A nanobody against the Colicin-E5 Imm protein

A tryptophan sits among acidic side chains, near the hydrophobic face of a helix, on the surface of the bacterial Colicin-E5 Imm protein. This patch is the target site for our nanobody. All structures and binding effects described here are computed predictions, and none is a laboratory measurement.

The target sequence: MNTRVDRNKRYENFILFFELDGNSVMKLSSSAAIDVCKECTRREMYVWRIEGGIWHNPGFEARIDCIWDSCFNPKSNSNPSLEYNNRLAEEFVKEEMDSYDVFIVTIYKENLS

The starting nanobody: QVQLVESGGGLVQAGGSLRLSCAASRYTFAAQVMAWFRRAPGKEREFVAAINLFDDSTYYADSVKGRFTISRDHAKNTVSLQMNSLRPEDTAVYYCAISYSIDLTDLPAVYRYWGQGTRVTVSA

Modelled complex:
């Protein structure tokens, strides 16, 4: 369990996603989620999933119709480039930010290493 | 706002063919799956076919496999459903839909945007 992330907070600062190990747990504003996607490209990390929803301040209401999943498969020989993949993730947030105001970003981690 | 517009519905005799098309009113860069569903009077929406927008792999409901073909035109960003050997039980309103998820593609609940539908009637 990641105890450094406040589960009752929507984070506006994308840097904290990396500093607090926000992977799969940190609730982000739309602007912070966009910036996480851009920073993942700089850090050579694949964004693997983004879950969008409604923020009730506090409280995350997940929306099943607002989940983006990467086509990246570590066992496949035919994968999207890291830059293309993370741009899709970024565009997903931009497309949905008028309807949904909280996002959880998951980064691919091979064997958690 | 993404809007989907279906076309190509109509009346056809059993054994005949129709081709449905679905166009997006706006570029949906992040979309992962486009699919067709149908609803017969008094029934729930039923999965018909889906196409993965990255690798063009396709999926079909058993009831239409071998008769229907989903395809897309990459240049026009449109998806089509070729329906051959039509039967009266194929009579329904056909809807196209877009999902950002590559999982659970046969569930209507995972689809973010839906068209208004196009009616297909297959007469005996």

Numbering runs sequentially along each chain and follows no antibody scheme. Every swap is made in the binder, and the residues it touches belong to the target. Each variant is built from the current lead, the best design so far, and compared with it.

1. Q: The binder's F29 lies against the target's Y84, R87, L88 and E91, and its N52 grazes C71. Its Y100 packs against W68, F92 and E96 and hydrogen-bonds to D69 and E96, while its Y113 also bonds to E96. How would F to Y at position 29, N to D at 52, Y to F at 100 and Y to S at 113 change the interaction? A: They are predicted to weaken it greatly, leaving no reliable pose. Losing two tyrosine bonds to E96 may contribute, but no swap is isolated.

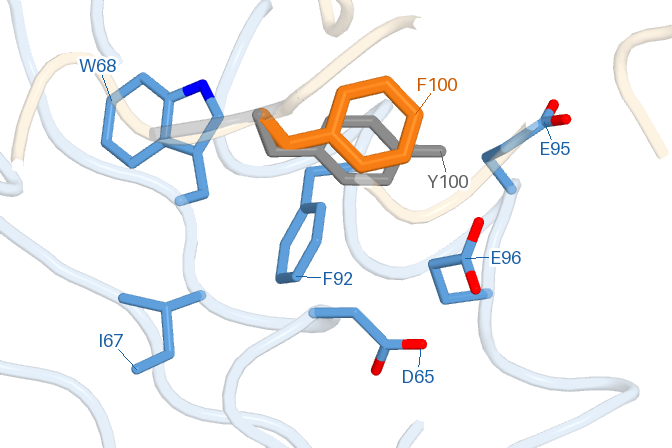
Y to F at 100, overlaid on the earlier pose, with the old side chain gray, the new one orange and target residues including W68, F92 and E96 blue. Only one of the repeated predictions is pictured each time, with dashes for its possible hydrogen bonds; the text goes by what most predictions agree on, which may be fewer bonds.

2. Q: In CDR2, F54 touches the target's C71, N79 and P80. In CDR3, R112 touches D65, forms a salt bridge with E96 and hydrogen-bonds to S99. Would you expect F to E at position 54 and R to S at 112 to destabilise the complex? A: Yes, it is likely much less stable. No clear pose emerges, plausibly because the binder grows more negative against an acidic site.

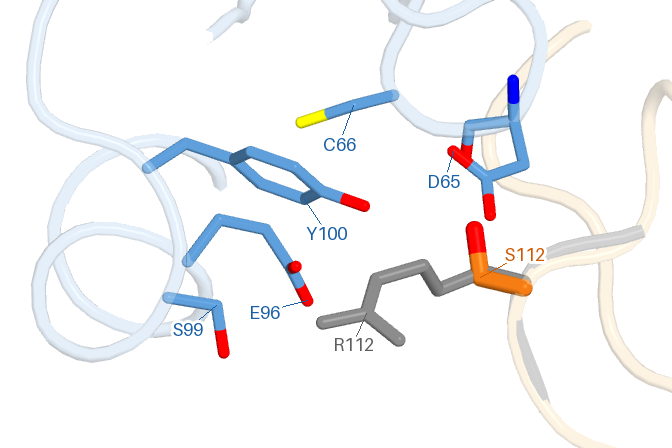
R to S at 112, overlaid on the earlier pose near target D65, E96 and S99.

3. Q: In CDR1, A30 touches the target's F92. With A to I at position 30, does the variant still hold on as well? A: No, it is predicted to hold on less well. Isoleucine reaches L88, E91, F92 and E95, but other binder residues lose contacts with W68 and N79 and a backbone bond to I67. In this setting, the extra bulk may displace neighbouring loops.

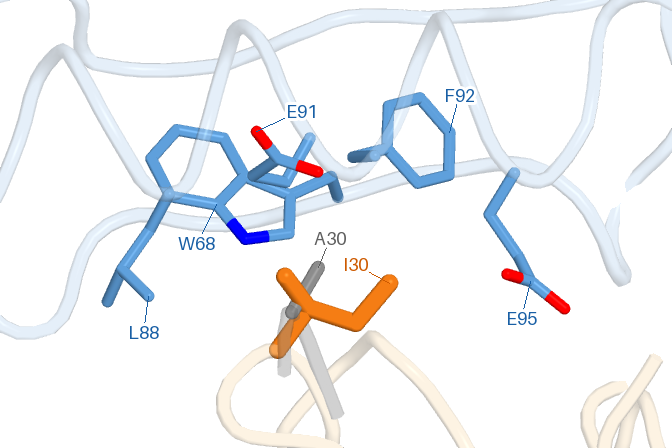
A to I at 30, beside target L88, E91, F92 and E95.

4. Q: The binder's F29 rests on the target helix, and its R112 pairs with E96. Is the variant with F to S at position 29 and R to D at 112 better, worse or the same for binding? A: Far worse, by prediction, with no dependable pose. Aspartate may be repelled by the target's D65 and E96, though the lost ring could also matter.

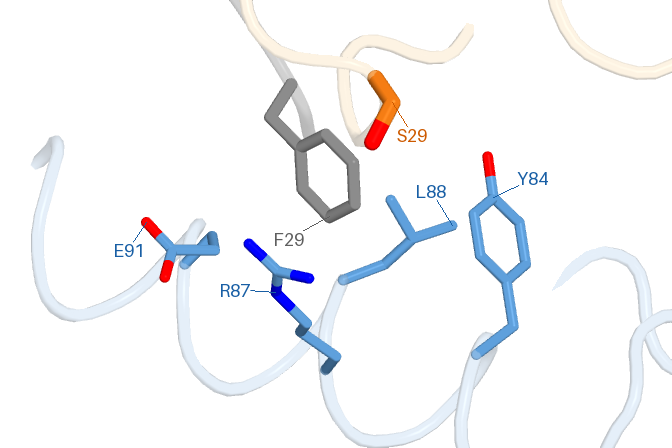
F to S at 29, overlaid on the earlier pose near target Y84, R87, L88 and E91.

5. Q: The binder's Q32 touches W68 and bonds to the D69 backbone, its V110 touches I64, and its F29 and Y100 meet the helix. How would F to S at position 29, Q to R at 32, Y to R at 100 and V to F at 110 change the interaction? A: They would likely weaken it. R100 forms salt bridges with the target's E95 and E96, R32 reaches C71, and F110 stays on I64. However, neither arginine packs against W68 and S29 only skims the helix, so lost packing may outweigh the new charge pairs.

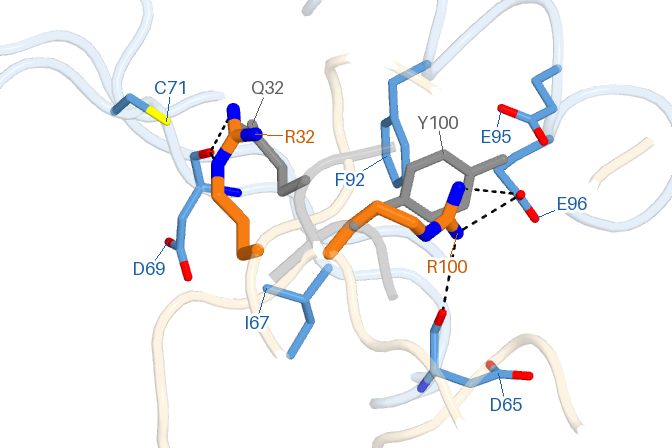
Y to R at 100 and Q to R at 32, with target D69, C71, F92, E95 and E96.

6. Q: The binder's R26 has no steady partner, its Y111 grazes D65, and its F29 and R112 engage the helix. Would you expect R to L at position 26, F to D at 29, Y to F at 111 and R to K at 112 to destabilise the complex? A: Yes, the predicted destabilisation is severe, and the pose is uncertain. Lysine keeps the charge but may miss arginine's hydrogen-bond geometry, while D29 brings an acid toward the target's E91.

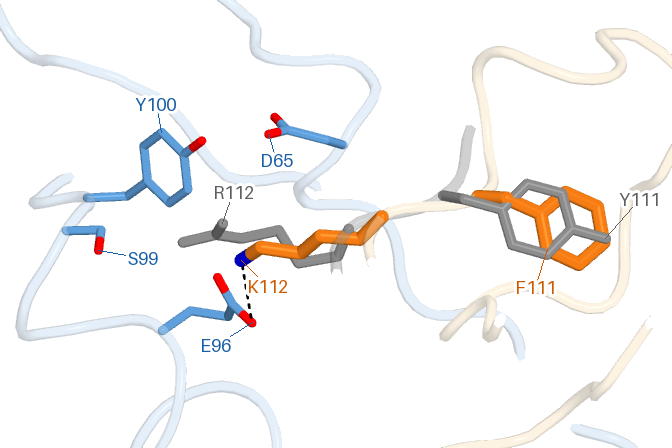
R to K at 112 and Y to F at 111, with target D65, E96 and S99.

7. Q: In CDR3, S101 shares a backbone bond with the target's I67 and hydrogen-bonds to D69. With S to R at position 101, does the variant hold on as well as before? A: Yes, and even better in the prediction. Arginine lies against I67 and forms a salt bridge with D69, which apparently outweighs the lost backbone bond and the nearby positive charge of the target's R49. This variant becomes the current lead.

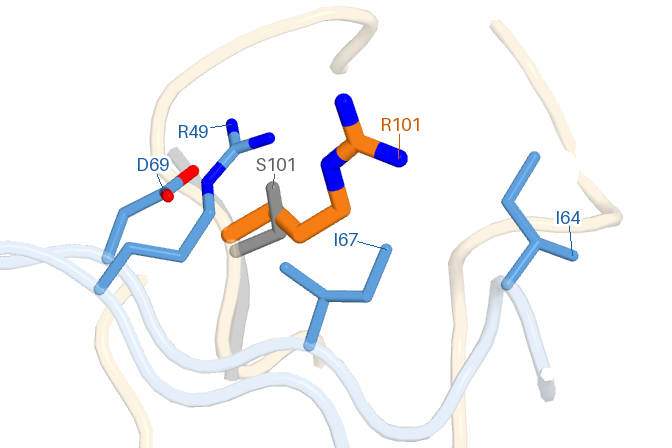
S to R at 101, among target R49, I67 and D69.

8. Q: The binder's A30 now contacts W68 and F92, its Q32 meets W68 and D69, its F54 covers C71 and S78 through P80, and its I102 touches D69 and C71. Is the variant with A to I at position 30, Q to R at 32, F to Y at 54 and I to T at 102 better, worse or the same? A: Predicted binding is better, and all four swaps carry forward. I30 spreads across the target helix, R32 spans W68 and C71, Y54 bonds to the S78 backbone, and T102 adds a bond to D69, although R101 loses its salt bridge. Since I30 hurt on its own earlier, its new neighbours may either accommodate it or offset its cost.

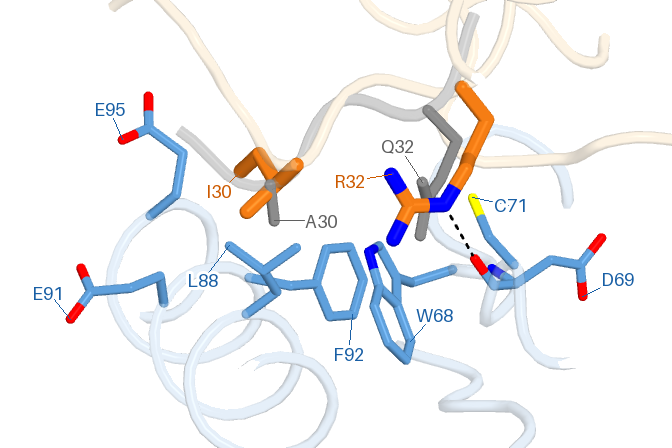
A to I at 30 and Q to R at 32, with target W68, D69, C71, L88 and F92.

9. Q: The binder's R101 lies against I67, and its R112 contacts D65, E96, S99 and the target's own Y100. How would R to L at position 101 and R to Y at 112 change the interaction? A: They are expected to weaken it sharply, and no trustworthy pose remains. Removing two positive charges probably suits this acidic surface poorly.

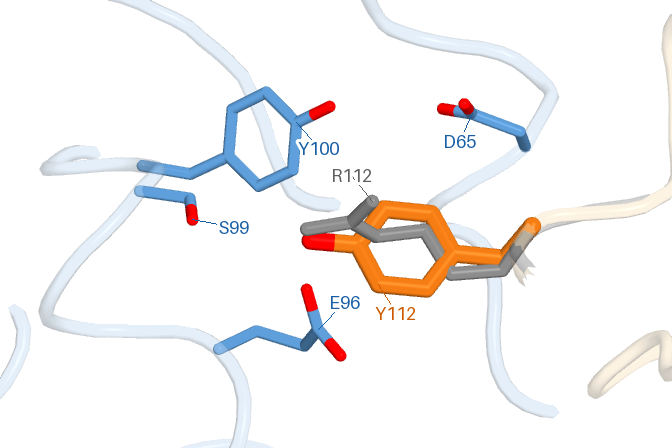
R to Y at 112, overlaid on the earlier pose near target D65, E96, S99 and Y100.

10. Q: The binder's I30 covers the helix, its R101 touches I67, its D103 pairs with R49 while close to D69, and its A109 touches I64. Would you expect I to S at position 30, R to S at 101, D to L at 103 and A to E at 109 to destabilise the complex? A: Yes, likely by a wide margin. S101 regains the backbone bond to the target's I67 and E109 stays on I64, but S30 hardly reaches the target and L103 has no steady partner. Reduced helix packing and the missing arginine are plausible causes.

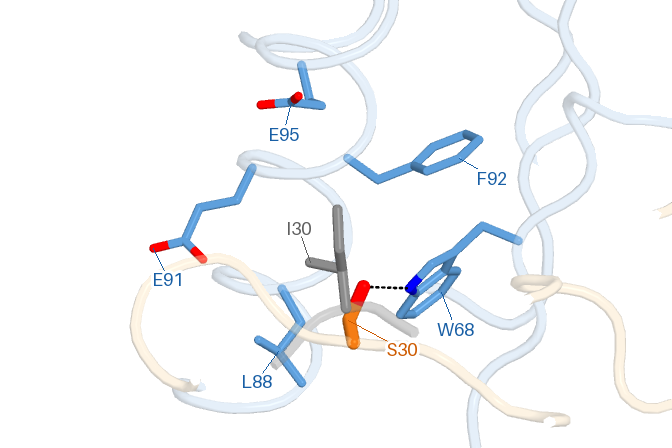
I to S at 30, beside target W68, L88 and F92.

11. Q: The binder's Y100 sits against W68 and F92, and both it and R112 engage the target's E96. With Y to R at position 100 and R to H at 112, does the variant still hold on as well? A: No, its computed hold is far weaker, with no convincing pose. Arginine probably cannot reproduce the ring's packing, and the shorter, mostly neutral histidine seems a poor partner for E96.

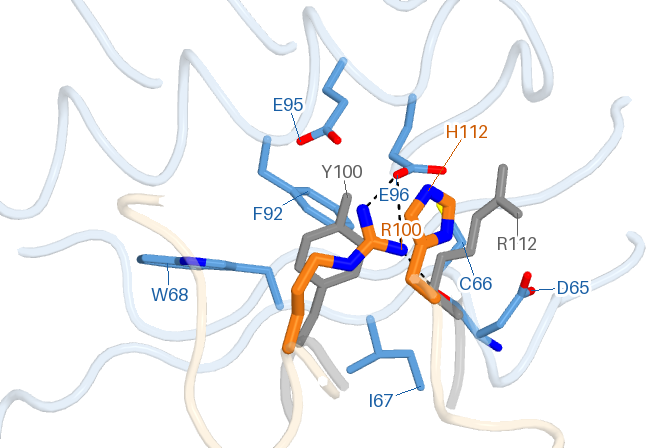
Y to R at 100 and R to H at 112, with target D65, W68, F92 and E96.

12. Q: The binder's F29 now only brushes Y84 and L88, while its D103 sits near both R49 and D69. Is the variant with F to P at position 29 and D to S at 103 better, worse or the same as the current lead? A: Better, as modelled, and it takes over as the current lead. P29 rests on the target's L88, S103 makes no steady contact, and R101 recovers its salt bridge with D69. Removing an acid near D69 may relieve repulsion, and proline may stiffen CDR1, but the effects cannot be separated.

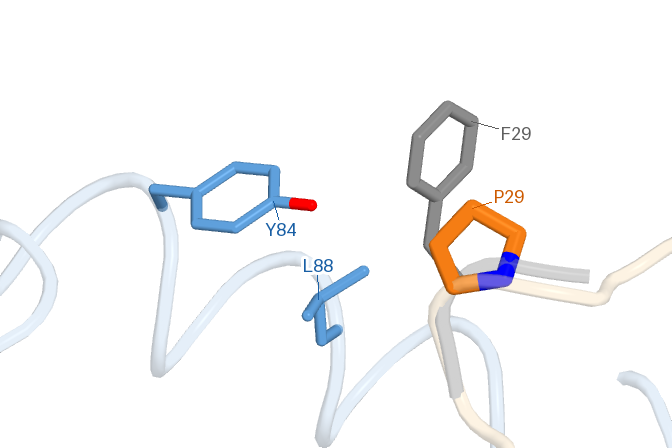
F to P at 29, beside target Y84 and L88.

13. Q: The binder's Y54 touches C71 and bonds to the S78 backbone. How would Y to T at position 54 change the interaction? A: It likely wouldn't change it. Threonine keeps the C71 contact alone, which suggests that the ring and the S78 bond are dispensable. The current lead retains Y54.

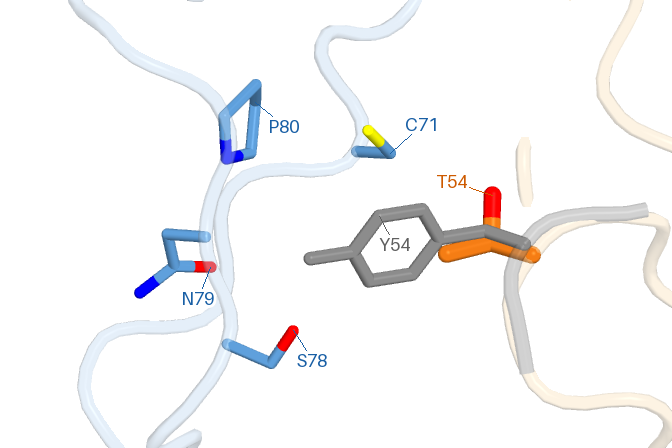
Y to T at 54, near target C71, S78, N79 and P80.

14. Q: The binder's R101 lies along I67 and pairs with D69. Would you expect R to S at position 101 to destabilise the complex? A: Yes, the complex is likely destabilised. Serine restores the backbone bond to I67 and hydrogen-bonds to D69, but these seem worth less than the salt bridge, in agreement with variant 7.

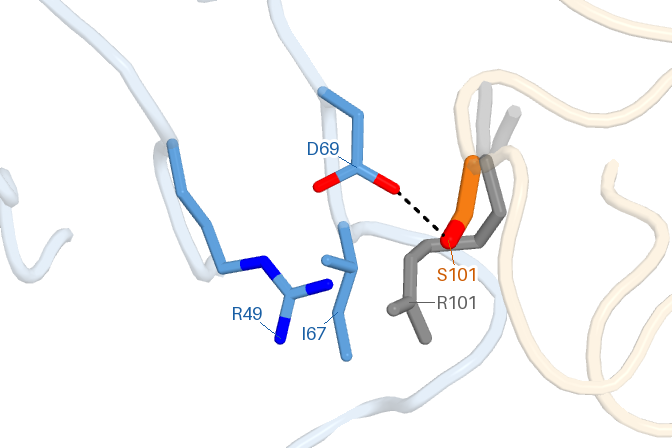
R to S at 101, among target R49, I67 and D69.

15. Q: The binder's I30 covers the helix, its R32 spans W68 and C71, its Y54 meets C71 and S78, and its A109 touches I64. With I to S at position 30, R to Q at 32, Y to F at 54 and A to E at 109, does the variant hold on as well? A: No, it is predicted to hold on less well. S30 bonds to the target helix's backbone and F54 covers C71, N79 and P80, but Q32 keeps only its D69 bond and E109 makes slight contact. Thinner packing at 30 and 32 may be responsible.

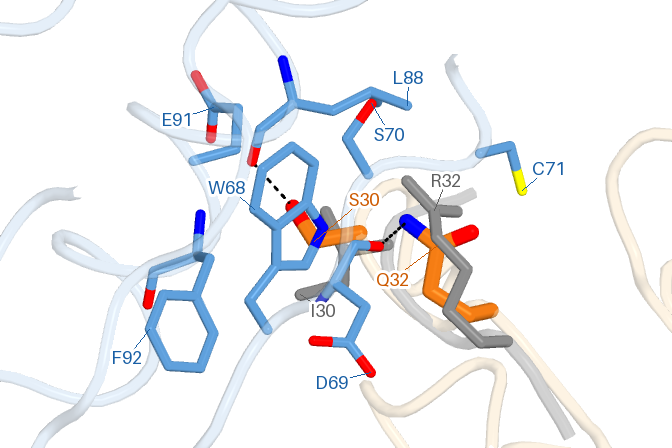
I to S at 30 and R to Q at 32, with target W68, D69, C71, L88 and F92.

16. Q: Consider again the binder's Y54, against the target's C71 and S78. Is the variant with Y to K at position 54 better, worse or the same? A: Predicted binding is far worse, and no pose is reliable enough to show why. Since threonine is tolerated, the trouble is probably lysine's charge or long, flexible chain more than the missing ring.

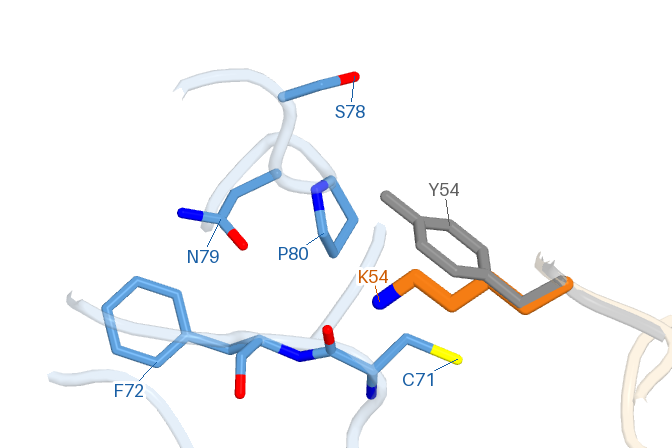
Y to K at 54, overlaid on the earlier pose near target C71, F72, S78 and P80.

17. Q: The binder's Y27 has no steady partner, its V110 skims I64 and D65, and its I30 and R32 cover the helix, W68 and C71. How would Y to A at position 27, I to N at 30, R to K at 32 and V to A at 110 change the interaction? A: They would likely weaken it greatly. N30 bonds to the target's W68 and L88 but leaves E91, F92 and E95, K32 loses W68, and R101 loses its D69 salt bridge. These losses may add up, and the alanines, which gain no contacts, could alter loop shape.

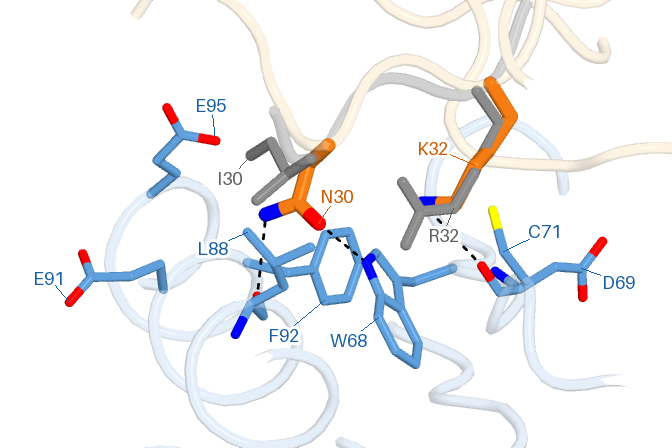
I to N at 30 and R to K at 32, with target W68, D69, C71, L88 and F92.

18. Q: The binder's Y100 packs against W68, F92 and E96 and hydrogen-bonds to D69 and E96. Would you expect Y to N at position 100 to destabilise the complex? A: Yes, a large loss of stability is predicted. Asparagine keeps only the F92 contact, apparently being too small to link the target's strand and helix.

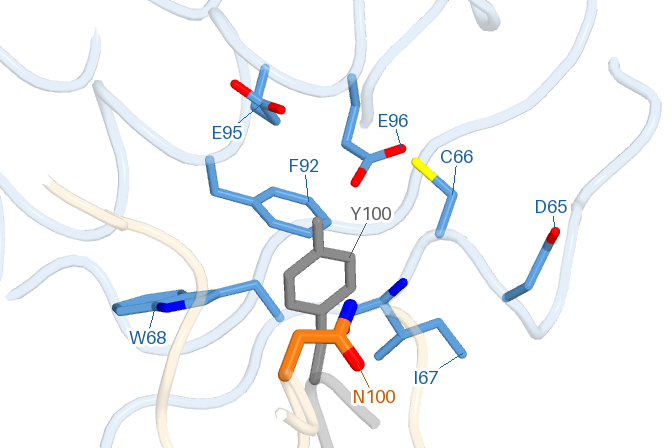
Y to N at 100, among target W68, F92 and E96.

The best design overall is variant 12, which is predicted to bind far better than the start. It carries P29, I30, R32, Y54, R101, T102 and S103.

Its sequence: QVQLVESGGGLVQAGGSLRLSCAASRYTPIARVMAWFRRAPGKEREFVAAINLYDDSTYYADSVKGRFTISRDHAKNTVSLQMNSLRPEDTAVYYCAISYRTSLTDLPAVYRYWGQGTRVTVSA

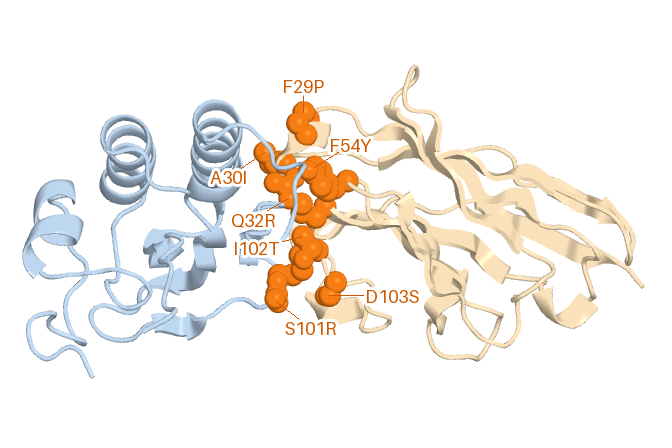
The whole final complex, with the target pale blue, the binder pale orange and side chains that differ from the start as orange spheres.

So what does this target want from a binder? The predictions favor a CDR3 with tyrosine at 100, spanning the target's W68, F92 and E96, and arginine at 101, pairing with D69. Single swaps support both. They also favor keeping arginine at 112 against the target's E96: every variant replacing it fares far worse, although each carries other swaps too.

Around that core, the predictions favor proline at 29 and isoleucine at 30 against the target helix, arginine at 32 across W68 and C71, threonine at 102 bonding to D69, and a neutral serine at 103. These succeed as combinations, and isoleucine alone sets the starting design back. At binder position 54, an uncharged side chain touching the target's C71 appears sufficient. The changes to avoid, on this computed evidence, are adding charge at 54, shrinking the side chain at 100 and removing the arginines that face the target's acids.